Mutating a nanobody against a cyanobacterial glyoxalase-family protein

A phenylalanine on a helix, with an aspartate and an arginine close beside it, was the most distinctive residue of this site on the glyoxalase/bleomycin resistance protein/dioxygenase from Cyanophyceae. Neighbouring strands and loops completed the surface offered to a nanobody. All structures and binding effects described here were predicted by computation, and none was measured in a laboratory.

Target sequence: MHHVSIRTADIFRSIAFYGLLGFEVEERFTTGMTLACWLAGALGRIELIQIPEPKPAPDAWLDEHYTGYYHTSFLVDDVAATVERLAAAGVPVLLEPRPQQIGERTYMVAFIVDPDGLPIELLAAA

Starting nanobody, numbered sequentially along its chain: QVQLQESGGGLVQAGGSLRLSCAASGQISSNYVMGWFRQAPGKEREFVALISLKDGIPYYADSVQGRFTISRDNAETTVYLQMNSLKPEDTAVYYCAAYKRPETPTEKLEYYWGQGTQVTVSS

This is the structural model for those sequences.
Amino acid sequence: MHHVSIRTADIFRSIAFYGLLGFEVEERFTTGMTLACWLAGALGRIELIQIPEPKPAPDAWLDEHYTGYYHTSFLVDDVAATVERLAAAGVPVLLEPRPQQIGERTYMVAFIVDPDGLPIELLAAA
Amino acid sequence: QVQLQESGGGLVQAGGSLRLSCAASGQISSNYVMGWFRQAPGKEREFVALISLKDGIPYYADSVQGRFTISRDNAETTVYLQMNSLKPEDTAVYYCAAYKRPETPTEKLEYYWGQGTQVTVSS
């Protein structure tokens, strides 16, 4: 897998946000009047595409009946510390850090929201 | 509510340099993006470079990467485009552009445009 592609209303705000998660701009490019970039992280790449007439995405966090992409998940060293740092930077928190059994293992889990309202899971092995 | 005034265009030989300026006035703030588009005769207006006034992060079209440098002077609300190693295919009317960064994920992005300045690169 090369990247996940995300449409955003403001690419500068999204670049800054994903920077808080350890992503850095790898390449900036354009198509017509559309700004785009690739952000490289430890385990993957995000593509951001700025769109000029954005519409709200379906709210998959509030309505479990939507199919399609739901959230991305990022492995972090310490979920509680990461959430505290992100909240101090003004990032909204959807689910406070808590233990969660996923299959046979227990993880620490939290959810935050990206600048365009997309859910992001933070995950650490318990 | 934003007025943009370009200057610095002209005629230059291939391999030469020019520096464009765009001064903004009106209801403009650091939460704006400013930069340049260009339009050659018979072609669509195309992106050249943009810079966020707040953080100075630039974007360049592939065709100008490494040859053009966009910079800002927030004290005068002015952006500059340093154009080096000019080629005949850079010949176009260069338009200053600006837009306010949206505050919500559903806010429409709308460009303000300058009048344009001619850049002609002779071979």
């Amino acid at each position: 897998m090369h990247h996940v592609s995300i449409r955003t209303a403001d690419i500068f705000r999204s670049i800054a946000f994903y920077g808080l998660l350890g992503f850095e701009v790898e390449e900036r490019f354009t198509t017509g009047m559309t700004l785009a970039c690739w952000l490289a992280g430890a385990l993957g790449r995000i593509e951001l595409i700025q769109i000029p007439e954005p519409k709200p995405a379906p709210d998959a966090w509030l309505d479990e009946h939507y199919t399609g992409y739901y959230h991305t998940s990022f492995l972090v060293d310490d979920v509680a510390a990461t959430v505290e740092r992100l909240a101090a930077a003004g990032v909204p928190v959807l689910l406070e850090p808590r233990p969660q059994q996923i299959g046979e293992r227990t993880y620490m889990v939290a959810f935050i929201v990206d600048p365009d309202g997309l859910p992001i899971e933070l995950l650490a092995a318990a | 509510q934003v007025q943009l005034q370009e200057s610095g265009g002209g005629l230059v030989q291939a391999g030469g340099s020019l520096r464009l300026s765009c001064a903004a006035s009106g209801q403009i703030s650091s939460n704006y993006v400013m930069g340049w588009f260009r339009q050659a005769p018979g072609k669509e207006r195309e992106f050249v470079a943009l810079i966020s006034l707040k953080d100075g992060i630039p974007y360049y079209a592939d065709s100008v990467q490494g040859r053009f440098t966009i910079s800002r002077d927030n004290a005068e609300t002015t952006v500059y485009l340093q154009m080096n190693s000019l080629k005949p295919e850079d010949t176009a009317v260069y338009y200053c552009a600006a837009y306010k960064r949206p505050e919500t994920p559903t806010e429409k992005l709308e460009y303000y445009w300058g009048q344009g300045t001619q850049v002609t690169v002779s071979s």

In the starting model, the binder's Val33 in CDR1 and Ser52, Ile57 and Tyr59 in CDR2 surrounded that phenylalanine, the target's Phe12. CDR3 reached the target's Asp10 and Arg13 and the loops beyond. Each variant was built on the best design so far, called the baseline, and compared with it.

Val33 to Ile in CDR1, together with Thr104 to Arg in CDR3, gave a far poorer predicted binder. Val33 had rested against the target's Phe12, while Thr104 had only grazed its Ala9 and Arg13. The variant could not be placed reliably on the target, so its contacts were unknown. Isoleucine may have crowded the ring, or arginine may have been repelled by Arg13.

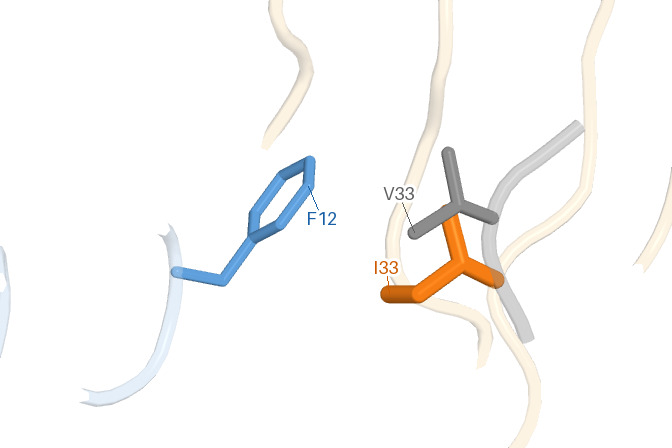
Val33 to Ile beside the target's Phe12, with the old side chain in gray, the new one in orange and the target in blue. Here and below, any dashes link polar atoms that lie close in one sampled model; the text follows the consensus of the predictions, so the two can differ.

Arg101 to Trp and Pro102 to Ser, both in CDR3, were expected to hurt badly. Arg101 had formed a salt bridge with the target's Asp10. Pro102 had lain against the target's Ala9 and Asp10, with a backbone hydrogen bond to Arg13. No dependable complex emerged. Removing the aspartate's charged partner while loosening the loop was a plausible cause, though the two effects could not be separated.

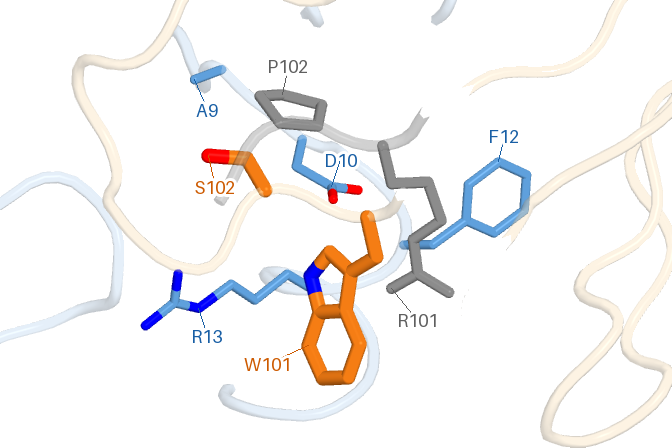
Arg101 to Trp and Pro102 to Ser, with the target's Ala9, Asp10, Phe12 and Arg13.

Pro102 to Leu, on its own, underperformed the baseline by a wide margin in silico. Its binding geometry was too uncertain to show whether the contacts with the target's Ala9, Asp10 and Arg13 survived. Proline restricts the backbone, and this version of CDR3 may have depended on that restraint.

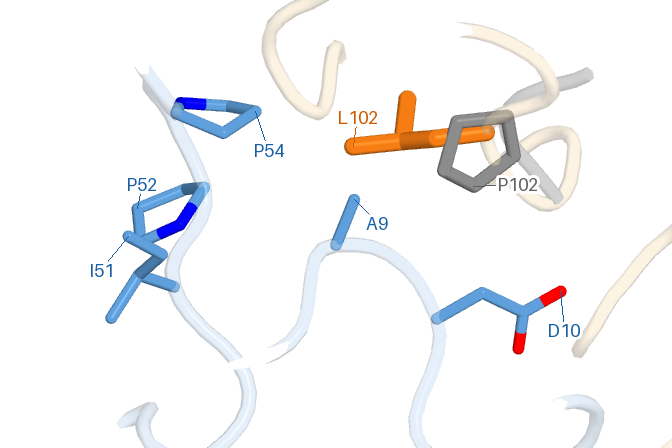
Pro102 to Leu, laid onto the earlier design's pose, near the target's Ala9, Asp10, Ile51, Pro52 and Pro54.

Combining Ser52 to Trp in CDR2 with Lys108 to His in CDR3 produced a much poorer predicted binder. Ser52 had touched the target's Phe12, and Lys108 had lain against its Glu53. The variant had no trustworthy placement. Tryptophan may have been too large for the serine's space, and histidine would have given up most of the positive charge near the glutamate.

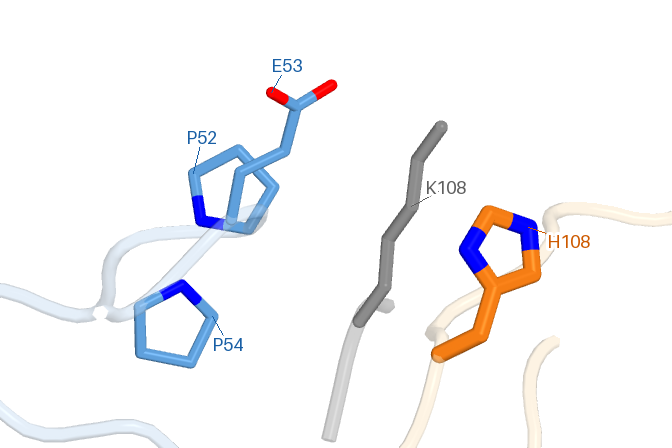
Lys108 to His, laid onto the earlier design's pose, beside the target's Pro52, Glu53 and Pro54.

Tyr59 to Trp in CDR2, paired with Tyr99 to Lys in CDR3, was expected to hurt severely. Tyr59 had fitted among the target's Ile11, Phe12, Arg28 and Leu35, and Tyr99 had hydrogen-bonded to its Gln50. The new contacts could not be established. The larger indole ring perhaps fitted poorly between helix and strands, but the lysine could also have been responsible.

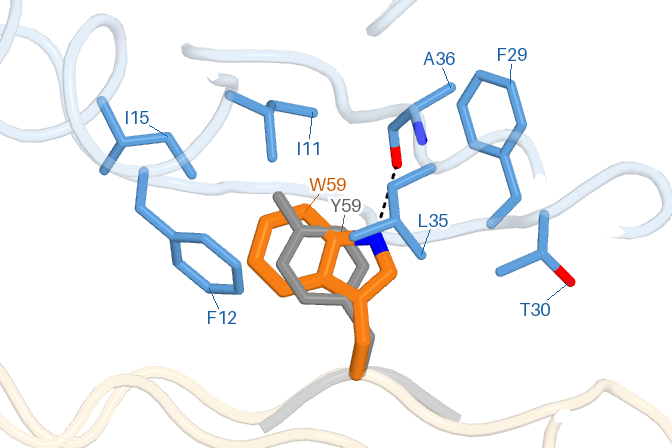
Tyr59 to Trp among the target's Ile11, Phe12, Ile15, Leu35 and Ala36.

Pro58 to Trp in CDR2 and Tyr99 to Arg in CDR3 together outperformed the baseline in silico. Trp58 kept the backbone hydrogen bond to the target's Arg28 and added packing against it, a pairing that suits an aromatic ring. Arg99 exchanged the hydrogen bond to the target's Gln50 for a salt bridge with Asp10, which the binder's Arg101 gave up.

Nearby, the binder's Leu50 shifted from the target's Leu35 to Phe12, Ile57 reached the target's Ile15 and Ala16, and Ser52 lost touch with Phe12. Either mutation could have driven the gain, and both entered the baseline.

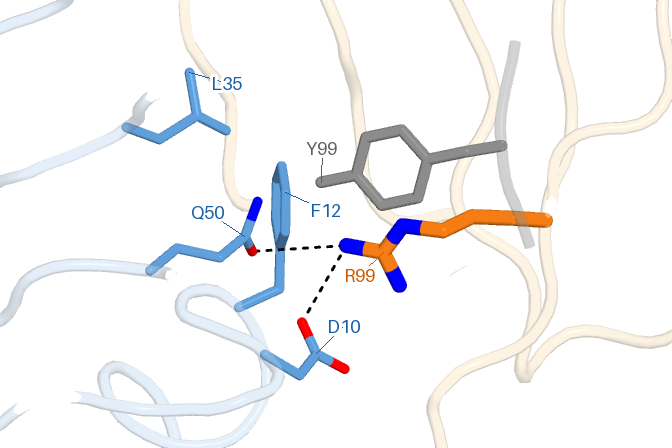
Tyr99 to Arg, with the target's Asp10, Phe12, Leu35 and Gln50.

Pro102 to Leu, made on this new baseline, gave a better predicted binder and was kept. Here the proline had contacted the target's Asp10 and made a backbone hydrogen bond to Arg13. Leucine retained both, touched Ala9 and added a backbone hydrogen bond to Asp10, plausibly through the amide hydrogen that proline lacks. The binder's Thr104 also gained a backbone hydrogen bond to Arg13, and its Leu109 met Asp10.

The same mutation had been strongly disfavored in the starting design, which differed only at positions 58 and 99. Perhaps Arg99 now held the loop in a way that made proline dispensable. A rejected mutation can deserve another try once its surroundings have changed.

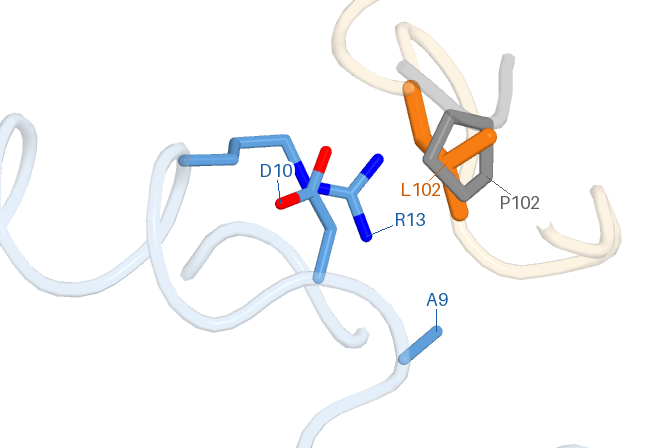
Pro102 to Leu beside the target's Ala9, Asp10 and Arg13.

Thr104 to Ser in CDR3 left predicted binding about the same. The backbone hydrogen bond to the target's Arg13 dwindled to a glancing contact, which suggested that this bond contributed little. The baseline kept its threonine.

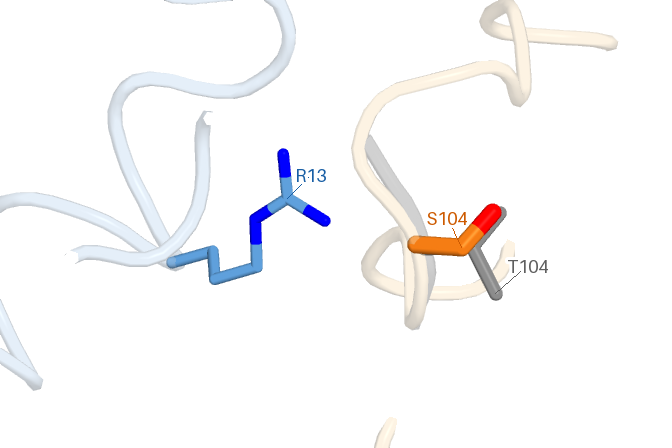
Thr104 to Ser next to the target's Arg13.

With Val33 to Asn in CDR1 and Leu50 to Asp in CDR2, the nanobody greatly underperformed in silico. Both new side chains still touched the target's Phe12, but they put polar and charged groups where hydrocarbon had been. Such groups must shed water to lie against a phenyl ring and receive little in return, which probably explained the loss.

The binder's Tyr59 also lost its packing with the target's Ile15 and Ala36, and its Tyr60 lost a backbone hydrogen bond to Thr30. New hydrogen bonds to the target's backbone at Phe29 and Gly32 evidently did not compensate.

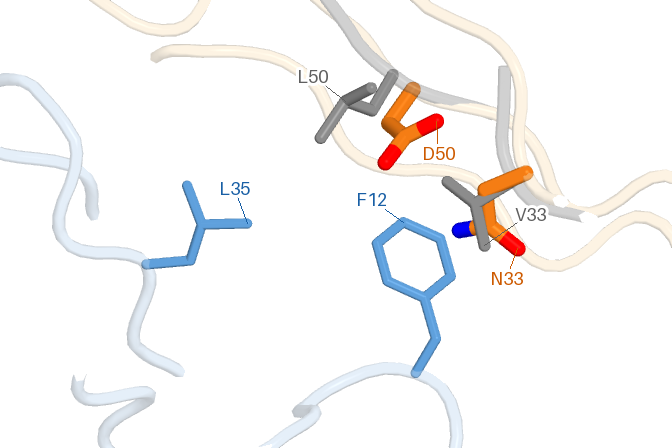
Leu50 to Asp and Val33 to Asn, with the target's Phe12 and Leu35.

Ile57 to Trp in CDR2 was expected to hurt a great deal. Tryptophan touched the target's Phe12 and Ile15 just as isoleucine had, and the only contact lost was between the binder's Tyr59 and Ile15. The contacts did not explain so large a drop, although crowding by the bulkier ring was possible.

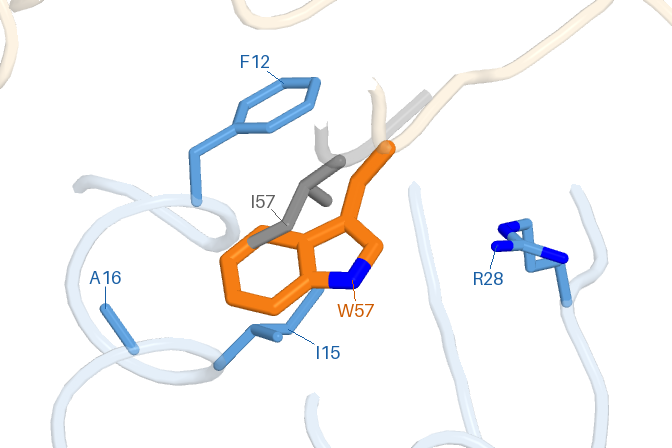
Ile57 to Trp near the target's Phe12, Ile15, Ala16 and Arg28.

Tyr59 to Glu in CDR2 made a far poorer predicted binder. In the baseline, the tyrosine lay among the target's Ile11, Phe12, Ile15, Arg28, Leu35 and Ala36 and hydrogen-bonded to the backbone of Ala36. The variant yielded no credible bound structure. A smaller, charged side chain presumably could not fill this mostly hydrophobic pocket, even with Arg28 nearby.

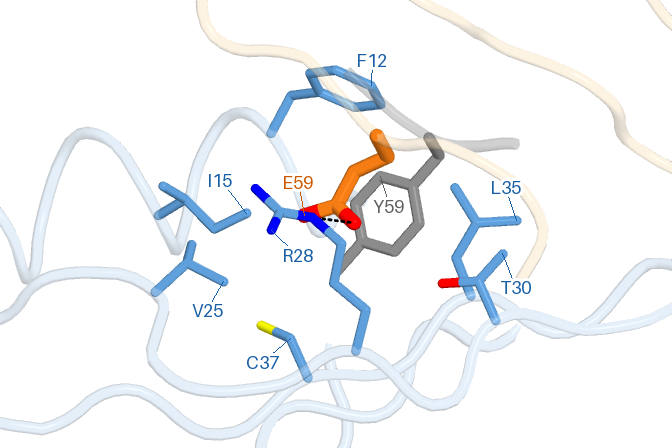
Tyr59 to Glu among the target's Phe12, Ile15, Val25, Arg28 and Leu35.

Arg101 to Tyr and Leu109 to Lys, both in CDR3, were expected to help. Arg101, no longer bridging to the target's Asp10, had been lying against its Phe12 and Arg13. Tyrosine kept those contacts and may have suited them better, offering a ring to Phe12 and removing a like charge beside Arg13. Lys109 traded leucine's contact with Asp10 for a hydrogen bond to the backbone of the target's Ala9.

The binder's Lys54 and Ile57 gained contacts with the target's Ala16 and Val25 respectively, while Tyr59 lost its contact with Ile15. A backbone hydrogen bond to Arg13 passed from the binder's Thr104 to Glu103. Both mutations joined the baseline, with their separate contributions unknown.

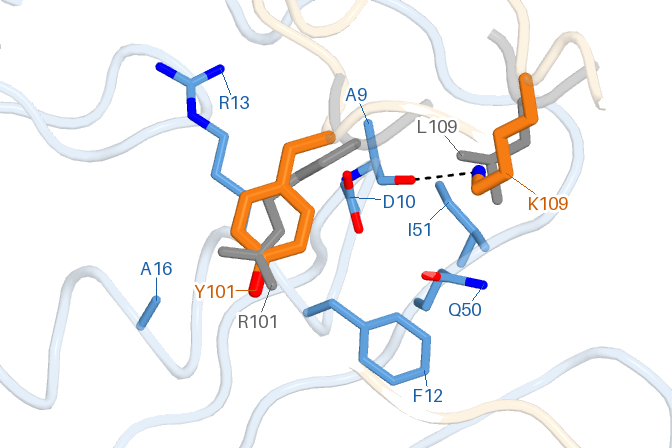
Arg101 to Tyr and Leu109 to Lys, with the target's Ala9, Asp10, Phe12 and Arg13.

A variant carrying Tyr59 to Leu in CDR2 and Arg99 to Lys in CDR3 underperformed heavily in silico. How it would sit on the target was unresolved. Leucine lacked both the ring that had filled the pocket and the hydroxyl able to reach the backbone of the target's Ala36. Lysine kept the charge for the target's Asp10 but not arginine's forked geometry. Because Lys99 had again been paired with a change at Tyr59, it could not be judged alone.

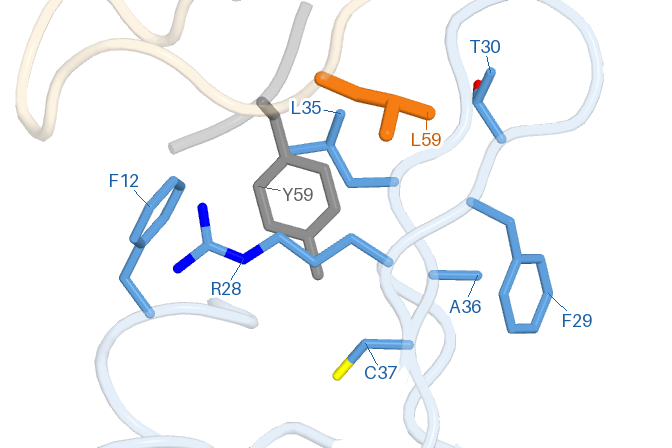
Tyr59 to Leu among the target's Phe12, Arg28, Leu35 and Ala36.

Leu50 to Arg with Ser52 to Ala, both in CDR2, resulted in a much poorer predicted binder. Both original residues touched the target's Phe12 in this baseline, and the variant found no convincing position. Arginine was the likelier culprit, since it brought a long, charged side chain toward the ring, but the alanine was not tested separately.

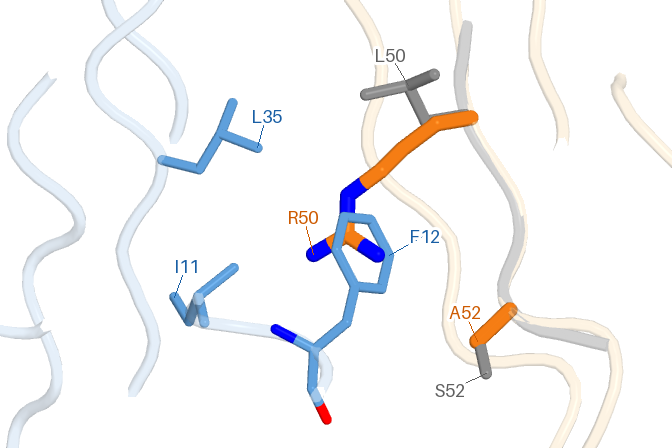
Leu50 to Arg and Ser52 to Ala, laid onto the earlier design's pose, with the target's Ile11, Phe12 and Leu35.

Val33 to Pro in CDR1 was expected to hurt sharply. Valine had leaned on the target's Phe12, and no reliable model showed what replaced that contact. Proline is also small and nonpolar, so its shape or its effect on the backbone was the probable difficulty.

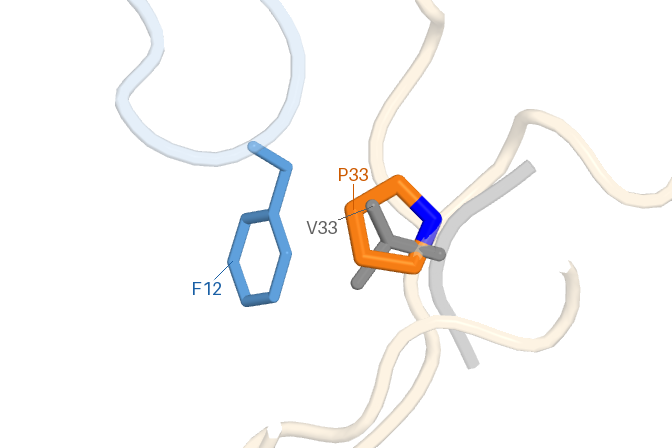
Val33 to Pro beside the target's Phe12.

Trp58 to Asp in CDR2 and Pro105 to Met in CDR3 underperformed the baseline in silico. Asp58 kept the backbone hydrogen bond to the target's Arg28 and replaced the packing with a salt bridge. Met105 kept proline's contact with the target's Asp116 and also reached Ala9 and Pro54. However, the binder's Ile57 parted from Phe12, its Glu103 lost the bond to Arg13, and its Thr106 left Pro56. The local gains seemed to be outweighed by losses elsewhere.

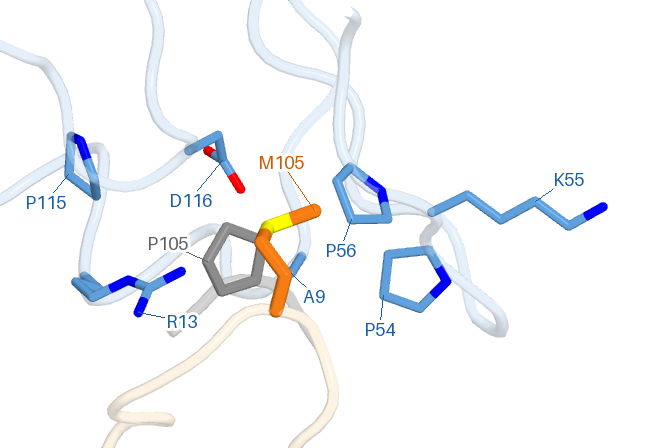
Pro105 to Met near the target's Ala9, Arg13, Pro54, Pro56 and Asp116.

The best design overall carried Pro58 to Trp, Tyr99 to Arg, Arg101 to Tyr, Pro102 to Leu and Leu109 to Lys. It was a far better predicted binder than the starting nanobody, and its interface was modelled with confidence.

Final sequence: QVQLQESGGGLVQAGGSLRLSCAASGQISSNYVMGWFRQAPGKEREFVALISLKDGIWYYADSVQGRFTISRDNAETTVYLQMNSLKPEDTAVYYCAARKYLETPTEKKEYYWGQGTQVTVSS

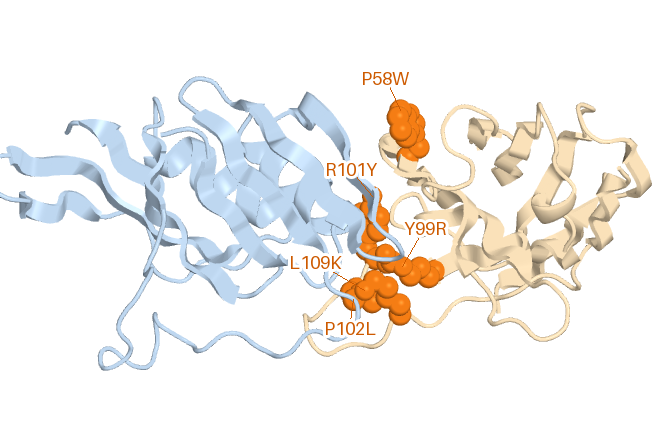
The whole final complex, with the target in pale blue, the binder in pale orange and the side chains that differ from the start as orange spheres.

Against this target, the predictions favored a close-fitting, uncharged collar around Phe12, formed by the binder's Val33, Leu50, Ser52, Ile57, Tyr59 and Tyr101. Single mutations gave the clearest support for valine at 33, isoleucine at 57 and tyrosine at 59, which spanned the target's helix and strands. At the polar part of the site, they favored Arg99 paired with the target's Asp10, Trp58 against its Arg28 and Lys109 bonded to the backbone of its Ala9, though each of these arrived with a second mutation. Leu102, with backbone hydrogen bonds to Asp10 and Arg13, was favored only once Trp58 and Arg99 were present.

The predictions disfavored variants that replaced Tyr59, put charge at position 50, placed tryptophan at 52 or 57, or altered Val33. They also argued against accepting a new salt bridge or extra loop contacts at the expense of the existing fit around the target's Phe12 and Arg13.